The target is the LexA repressor from Eubacteriales.

Target sequence: MTKYSKEEQLFNFIKNYQNDNGYPPTVREMCKAIKVSSTSTIFYYLNKLENSNKIKKNPNKNRALEIIDNEIATITTIKPFNDEGLTKIPVLGTVTCGEPILAVQTTDEYFMVSQTLFKGDNLFMLTAKGDSMINAGIYDGDKIVLRQQSSADNGDIVAALIDDSATIKRFFKENGHFRLQPENDEFSPIIVDNVQILGKVVGLVRKF

Starting minibinder sequence: GLTLYQNMDPEAEEFEILVRDDDAPDAEPELVHAARVVEGRLFAELALSPSLTADQRRAIYRAIRVGVRRFRAGLRRRRQ

Here is the predicted structure of the unmutated complex.
């Protein structure tokens, strides 16, 4: 059996971890992954990887490692927030992720957000209720940002009107019907012959 | 507390998360995570303030993980 060196094991772990999670692992996670007990050992290997141009550290941040690909030596830099203008997005009601309810505007609530973050005209927000979309990253109490539109592509997350109530689900058009898919294994899909789409989900705002 | 803003548009070329301190409502949201795909490779940076509580950090990490998976899935769908 060919066995990778500890240095190679660490590099592959960092690369796979960042690819899966969108941020690099901690030093403690690195220790566990390559089965060493000392963070000094991890720093030794990290220095070797950096000296051989396989990674690049960001000196001002604890979790800012970048993988350098010899074929693509490009590093994405986080751009400063660009406040080119603010958009007022109204909150029009509450939508149940688990069961349909009537969506009725009950407040004058608005969120002011940068136009660069949520683009387009005809944006509105609904407050999500329930857990049917947690695997899509939508939690109870989230303000869901939607673009008003009456159609959707397969795989879009939409607000759909069912019997005078709105629900948030992933949309699929299939042979002979529409499937409104929850993103939680404990919930069942809604199968309908007709669906009225209120809008497509383009973002969220969450307080915590 | 904090307010998190997350772009979930499958047509976006960059995935971004911004955060604002609720005790400074007039402050501009700060960019805490950005990710982009260049030639099929995911490039991402993370910038979290040391002053965040452990719970706040965990919530942001969870949002990033789920959001990056959605962003990459959206990019694959756009290429089909």
């Amino acid at each position: 059996m060919t066995k990778y060196s500890k240095e190679e094991q660490l590099f592959n772990f960092i690369k796979n971890y960042q690819n899966d999670n969108g941020y690099p692992p901690t030093v403690r996670e690195m220790c566990k992954a390559i089965k060493v007990s000392s963070t000094s050992t991890i720093f030794y290997y990290l220095n070797k990887l950096e000296n051989s141009n396989k990674i690049k550290k960001n000196p001002n941040k604890n979790r800012a490692l970048e993988i350098i690909d010899n074929e693509i030596a490009t590093i994405t830099t986080i751009k400063p927030f660009n406040d080119e203008g603010l958009t007022k997005i109204p909150v029009l009601g509450t939508v149940t992720c688990g069961e349909p309810i009537l969506a009725v505007q009950t407040t004058d609530e608005y969120f002011m957000v940068s136009q660069t973050l949520f683009k387009g005209d005809n944006l509105f927000m609904l407050t999500a209720k329930g857990d049917s979309m947690i695997n899509a990253g939508i939690y109870d109490g989230d303000k869901i940002v939607l673009r008003q539109q009456s159609s959707a592509d397969n795989g879009d997350i939409v607000a759909a009107l069912i019997d005078d109530s709105a629900t948030i689900k992933r949309f699929f058009k299939e042979n002979g019907h529409f499937r409104l898919q929850p993103e939680n294994d404990e919930f069942s899909p809604i199968i309908v012959d007709n669906v009225q789409i209120l809008g497509k989900v383009v973002g969220l705002v969450r307080k915590f | 507390g904090l307010t998190l803003y997350q772009n979930m548009d499958p047509e976006a070329e960059e995935f971004e998360i911004l955060v604002r301190d609720d005790d400074a409502p007039d402050a501009e949201p700060e960019l805490v995570h950005a990710a982009r795909v260049v030639e099929g490779r995911l490039f991402a940076e993370l910038a979290l303030s040391p002053s965040l509580t452990a719970d706040q950090r965990r919530a942001i990490y969870r949002a990033i993980r789920v959001g990056v998976r959605r962003f990459r899935a959206g990019l694959r769908r756009r290429r089909q």

All structures and outcomes here were computed rather than measured, so they are plausible but untested predictions.

## Round 1: Arg65

Basically, swapping arginine 65 to asparagine left predicted binding about where it was. On the binder's helix, Arg65 had rested against target Asn21 and hydrogen-bonded to target Tyr23. The variant could not be placed reliably, so asparagine's contacts were unknown. The start remained the running best.

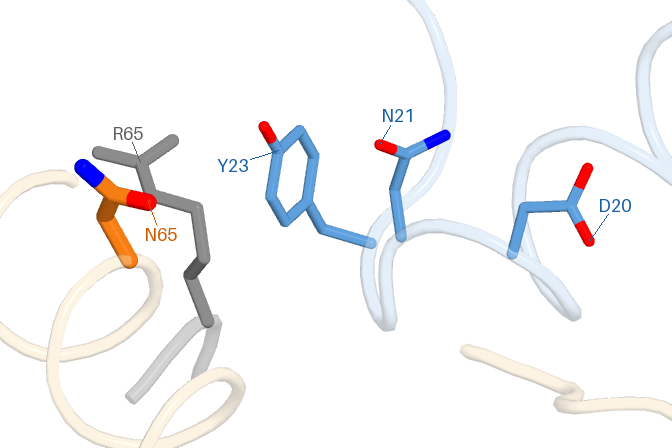
Arginine 65 (gray, old) to asparagine (orange, new), with target Asp20, Asn21 and Tyr23 in blue. Here and below, any dashes link polar atoms that lie close in one sampled model; the text goes by what most predictions agree on, which may be fewer bonds.

## Round 2: Met8 and Tyr61

The binder was altered by two swaps, methionine 8 to leucine and tyrosine 61 to arginine. Its predicted grip loosened. Loop residue Met8 had nestled against target Ile138, Gly203 and Leu204, while helical Tyr61 lay against target Tyr23 and Arg63. The new pose was uncertain, and neither swap could be blamed alone.

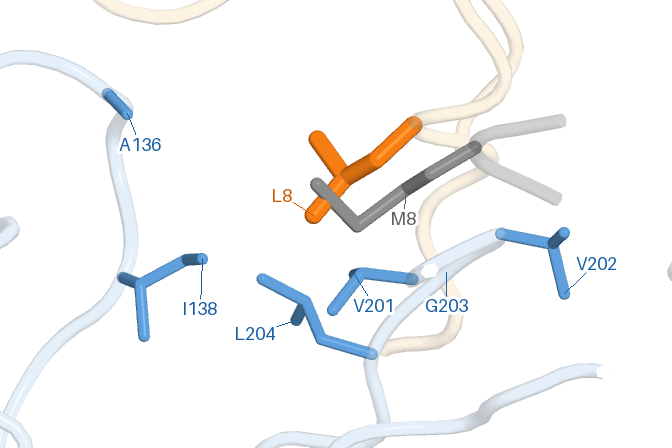
Methionine 8 to leucine, with target Ala136, Ile138 and Val201 through Leu204.

## Round 3: Arg36

The arginine 36 to isoleucine variant was predicted to bind less avidly than the running best. Arg36, on the binder's third strand, had only grazed target Thr76. With no dependable pose for the variant, the contacts did not explain the loss.

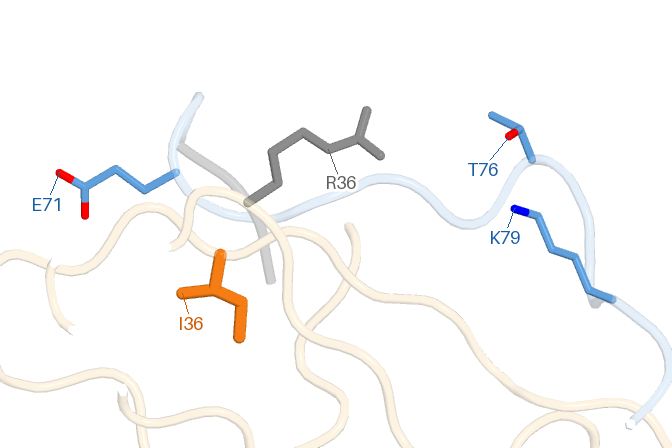
Arginine 36 to isoleucine, with target Glu71, Thr76 and Lys79.

## Round 4: His33

Once histidine 33 was swapped to isoleucine, the binder was expected to grip about as tightly as the running best, which kept its place. His33, on the third strand, had hydrogen-bonded to the backbone of target Gly22. Isoleucine's side chain cannot do that, so the bond may have been dispensable, though the new pose was unclear.

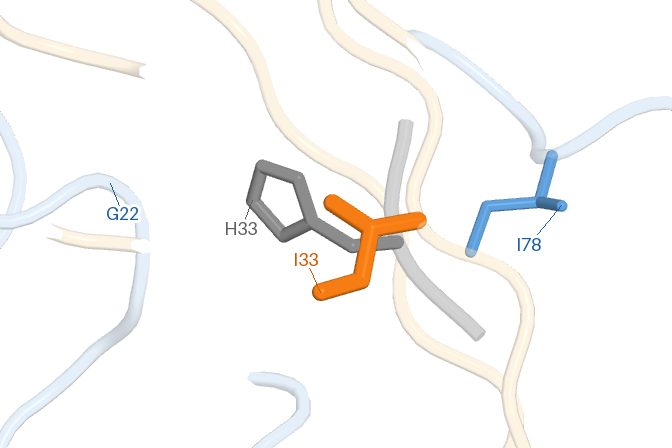
Histidine 33 to isoleucine, overlaid on the earlier pose, with target Gly22 and Ile78.

## Round 5: Phe43

For phenylalanine 43 to arginine, predicted affinity was far higher than for the running best. On the binder's fourth strand, Phe43 had leaned on target Thr76, whereas Arg43 lay against Ile72 in the same target loop. That stretch includes acidic Asp69 and Glu71, so a positive side chain may have suited it better, although Arg43 showed no salt bridge. This variant became the running best.

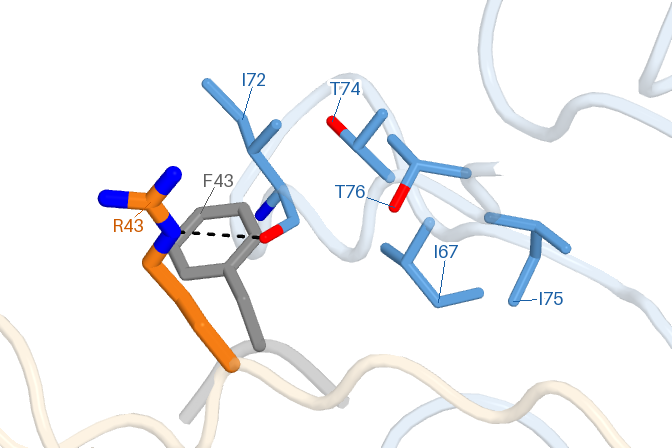
Phenylalanine 43 to arginine, with target Ile67, Ile72 and Thr74 through Thr76.

## Round 6: Arg65

A quick pass on arginine 65 to leucine suggested a large drop in predicted binding. In the running best, Arg65 hydrogen-bonded to target Asn21; the leucine variant gave no trustworthy pose. Since asparagine had been tolerated, this helix position may prefer a polar side chain, though the two swaps were made in different backgrounds.

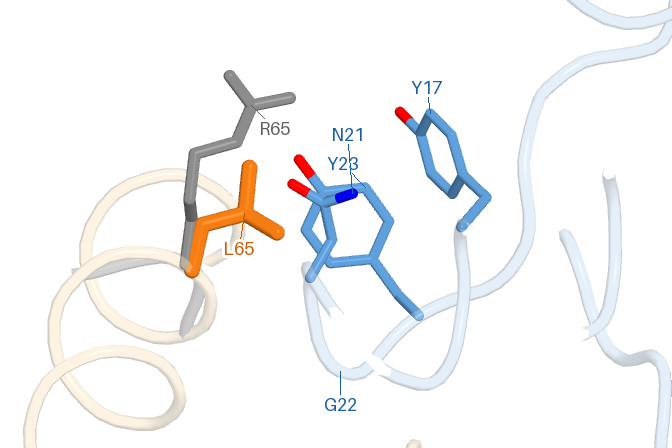
Arginine 65 to leucine, overlaid on the earlier pose, with target Tyr17, Asn21, Gly22 and Tyr23.

## Round 7: Ala34 and Arg70

Together, alanine 34 to arginine and arginine 70 to glutamate pushed predicted binding sharply upward. On the third strand, Ala34 had no lasting contact, and Arg34 only brushed target Ile78. On the helix, Arg70 had touched target Ala136 and hydrogen-bonded to its backbone, while Glu70 formed a salt bridge with target Arg170.

Pairing opposite charges was a plausible source of the gain, but neither swap was tested alone. Both joined Arg43 in the new running best.

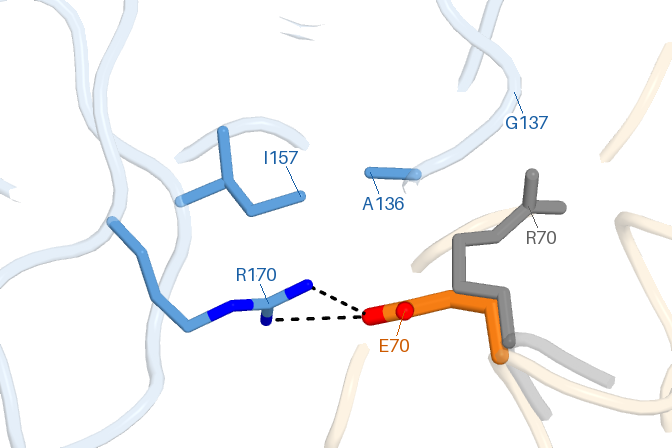
Arginine 70 to glutamate, with target Ala136, Gly137, Ile157 and Arg170.

## Round 8: Leu4

The binder's first strand was altered by swapping leucine 4 to tryptophan. Its modelled grip weakened. Leu4 had made a backbone hydrogen bond with target Arg206 and sat against target Phe208. Tryptophan kept both contacts and added packing against Arg206, but binder Leu2 lost its packing against Phe208. The bulky ring may have disturbed the fit around it.

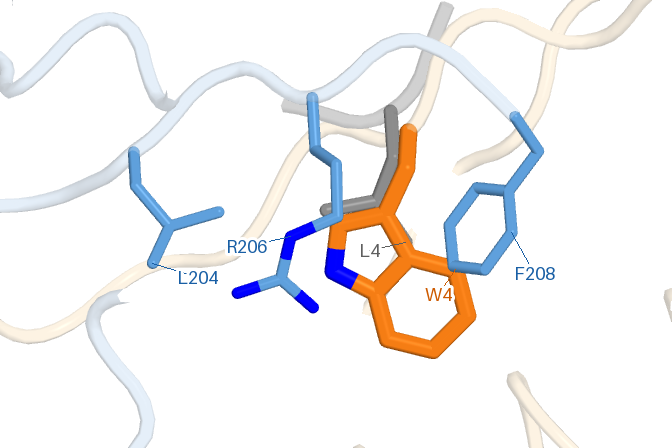
Leucine 4 to tryptophan, with target Leu204, Arg206 and Phe208.

## Round 9: Met8

The methionine 8 to alanine variant was expected to bind far less avidly than the running best. Alanine preserved the backbone hydrogen bond to target Val202 but gave up methionine's packing against target Ile138, Val201, Gly203 and Leu204. A lone methyl group probably left this hydrophobic patch unfilled.

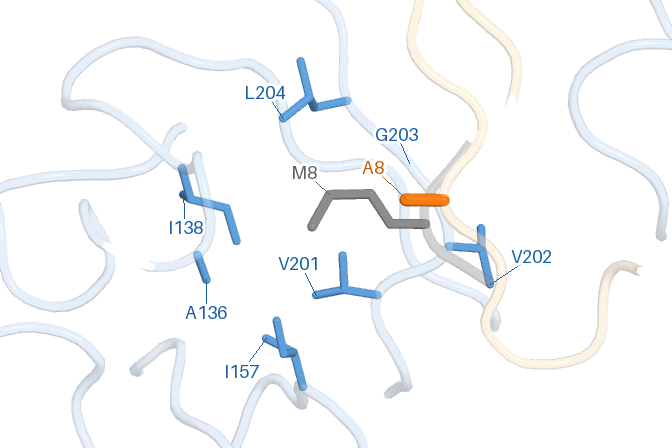
Methionine 8 to alanine, with target residues including Ile138 and Val201 through Leu204.

## Round 10: Met8

Once methionine 8 was swapped to leucine on its own, the binder was predicted to hold more loosely than the running best. Leucine retained the backbone bond and the packing against target Gly203 and Leu204, but missed target Ile138 and Val201. Being hydrophobic was apparently not enough, as methionine's longer, unbranched chain reached more of the patch.

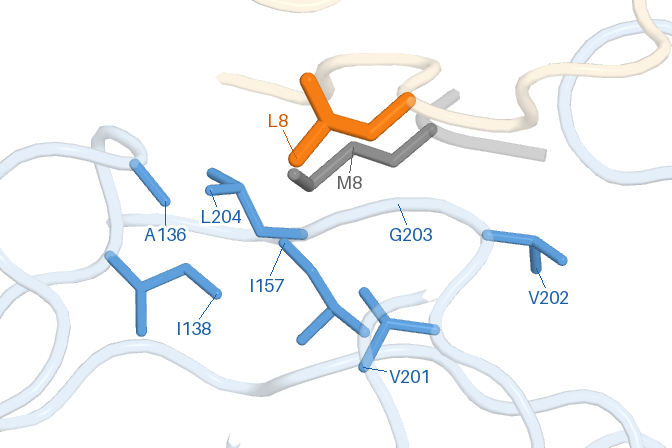
Methionine 8 to leucine, with target residues including Ile138, Ile157 and Val201 through Leu204.

## Round 11: Ala47 and Tyr61

With alanine 47 to proline and tyrosine 61 to leucine, computed affinity was far lower than for the running best. Ala47, on the fourth strand, had skimmed target Ile78, and Tyr61 had pressed against target Tyr23 and Arg63. Neither replacement kept a stable contact, and binder His33 and Leu42 lost hydrogen bonds to target Gly22 and Asn19, respectively. Proline may have distorted the strand, the aromatic ring may have been missed, or both.

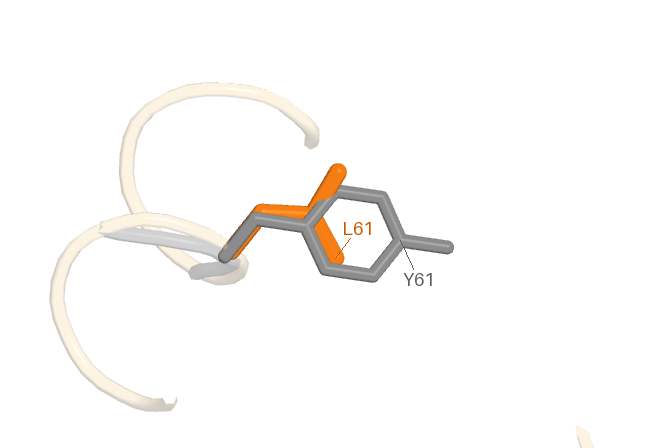
Tyrosine 61 to leucine, with the old binder overlaid on the new pose and no target residue near enough to draw.

## Round 12: Leu4

A quick look at leucine 4 to phenylalanine suggested that it hurt predicted binding. Like tryptophan, phenylalanine kept leucine's contacts and added packing against target Arg206. In both variants, binder Glu45 came away from target Ile78. The extra local contact did not pay off, perhaps because an aromatic ring here altered how the binder sat.

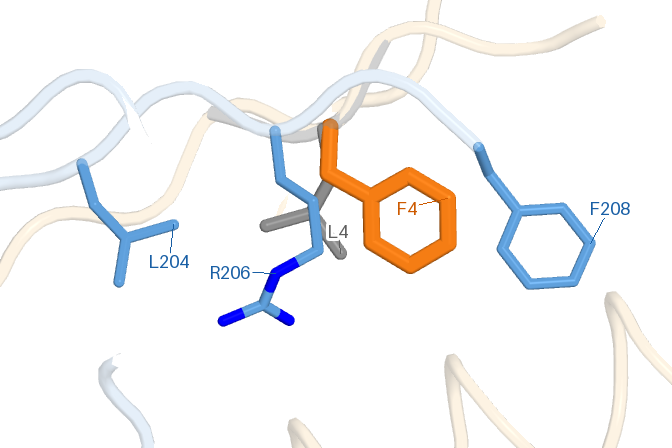
Leucine 4 to phenylalanine, with target Leu204, Arg206 and Phe208.

## Round 13: Glu70 and Arg77

Basically, glutamate 70 to lysine plus arginine 77 to lysine drove predicted binding steeply downward. Lys70 gained a salt bridge to target Glu183 and a hydrogen bond to the backbone of target Asn135, but put a like charge beside target Arg170, glutamate's former partner. Further along the helix, Arg77 had also been near Arg170, while Lys77 made no persistent contact. The charge reversal was the likelier cause, though it was not isolated.

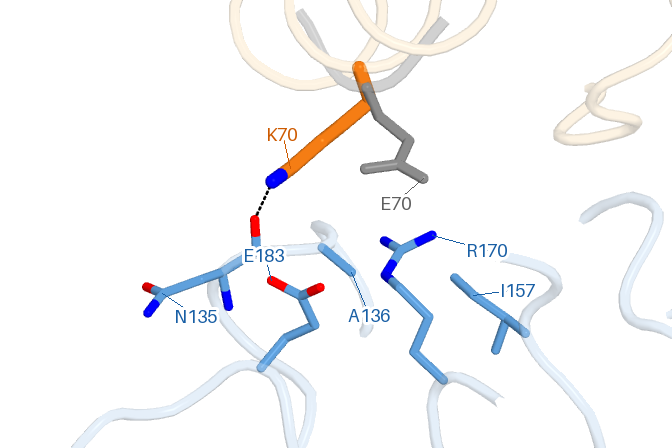
Glutamate 70 to lysine, with target Asn135, Ala136, Ile157, Arg170 and Glu183.

## Round 14: Leu46

The binder's fourth strand was altered by swapping leucine 46 to alanine. Its predicted grip loosened greatly. Leu46 had only light contact with target Tyr23 and Arg63, and alanine had none that lasted. Yet the pose shifted, with binder Tyr61 leaving target Arg63 and binder Ile64 leaving target Tyr23. Leucine may have been bracing those helix residues.

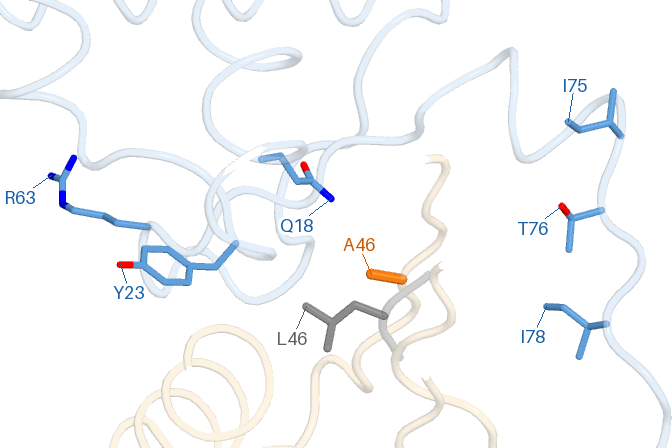
Leucine 46 to alanine, with target residues including Tyr23, Arg63 and Ile78.

## Round 15: Gln6

The glutamine 6 to leucine variant was predicted to bind less avidly than the running best. At this first-strand position, both residues lay against target Leu204 and shared a backbone hydrogen bond with it, so local contacts did not explain the decline. Elsewhere, binder Thr3 lost its hydrogen bond to target Lys207.

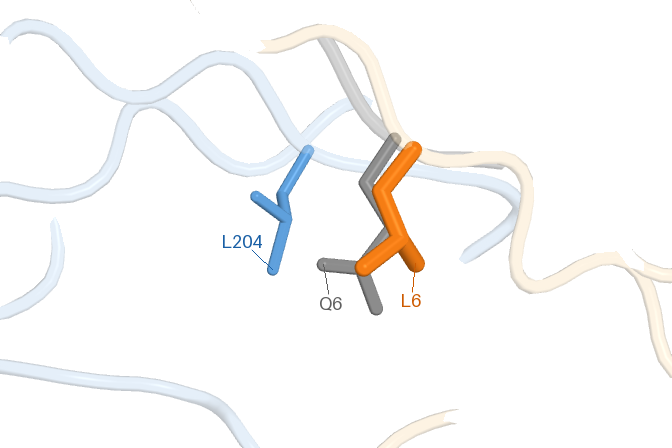
Glutamine 6 to leucine, with target Leu204.

## What the predictions favored

The best design overall came from round 7 and was predicted to bind far better than the start. It carried phenylalanine 43 to arginine, alanine 34 to arginine and arginine 70 to glutamate.

Final sequence: GLTLYQNMDPEAEEFEILVRDDDAPDAEPELVHRARVVEGRLRAELALSPSLTADQRRAIYRAIRVGVREFRAGLRRRRQ

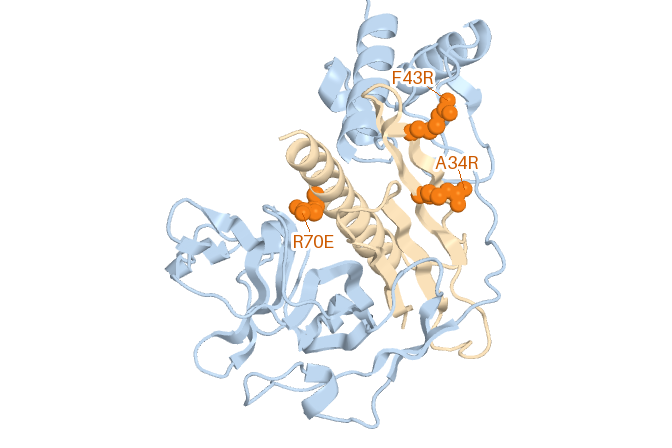
The final complex, with the target pale blue, the binder pale orange and side chains that differ from the start as orange spheres.

The predictions favored a binder whose first strand and following loop paired, backbone to backbone, with target Val202 through Phe208. Along that edge, they preferred a long, flexible methionine at binder position 8, leucine at 4 and glutamine at 6. Elsewhere on the binder, they favored arginine at 43 beside target Ile72 and, judging from paired swaps, a negative charge at 70 facing target Arg170. Around target Tyr23, they supported keeping binder Leu46, probably the aromatic Tyr61, and a polar residue at 65.

The binder changes to avoid were shorter side chains at 8 or 46, aromatic rings at 4, leucine at 6 or 65, and isoleucine at 36. A positive charge at 70 and proline at 47 also looked unfavorable, though the evidence for each came from combined swaps.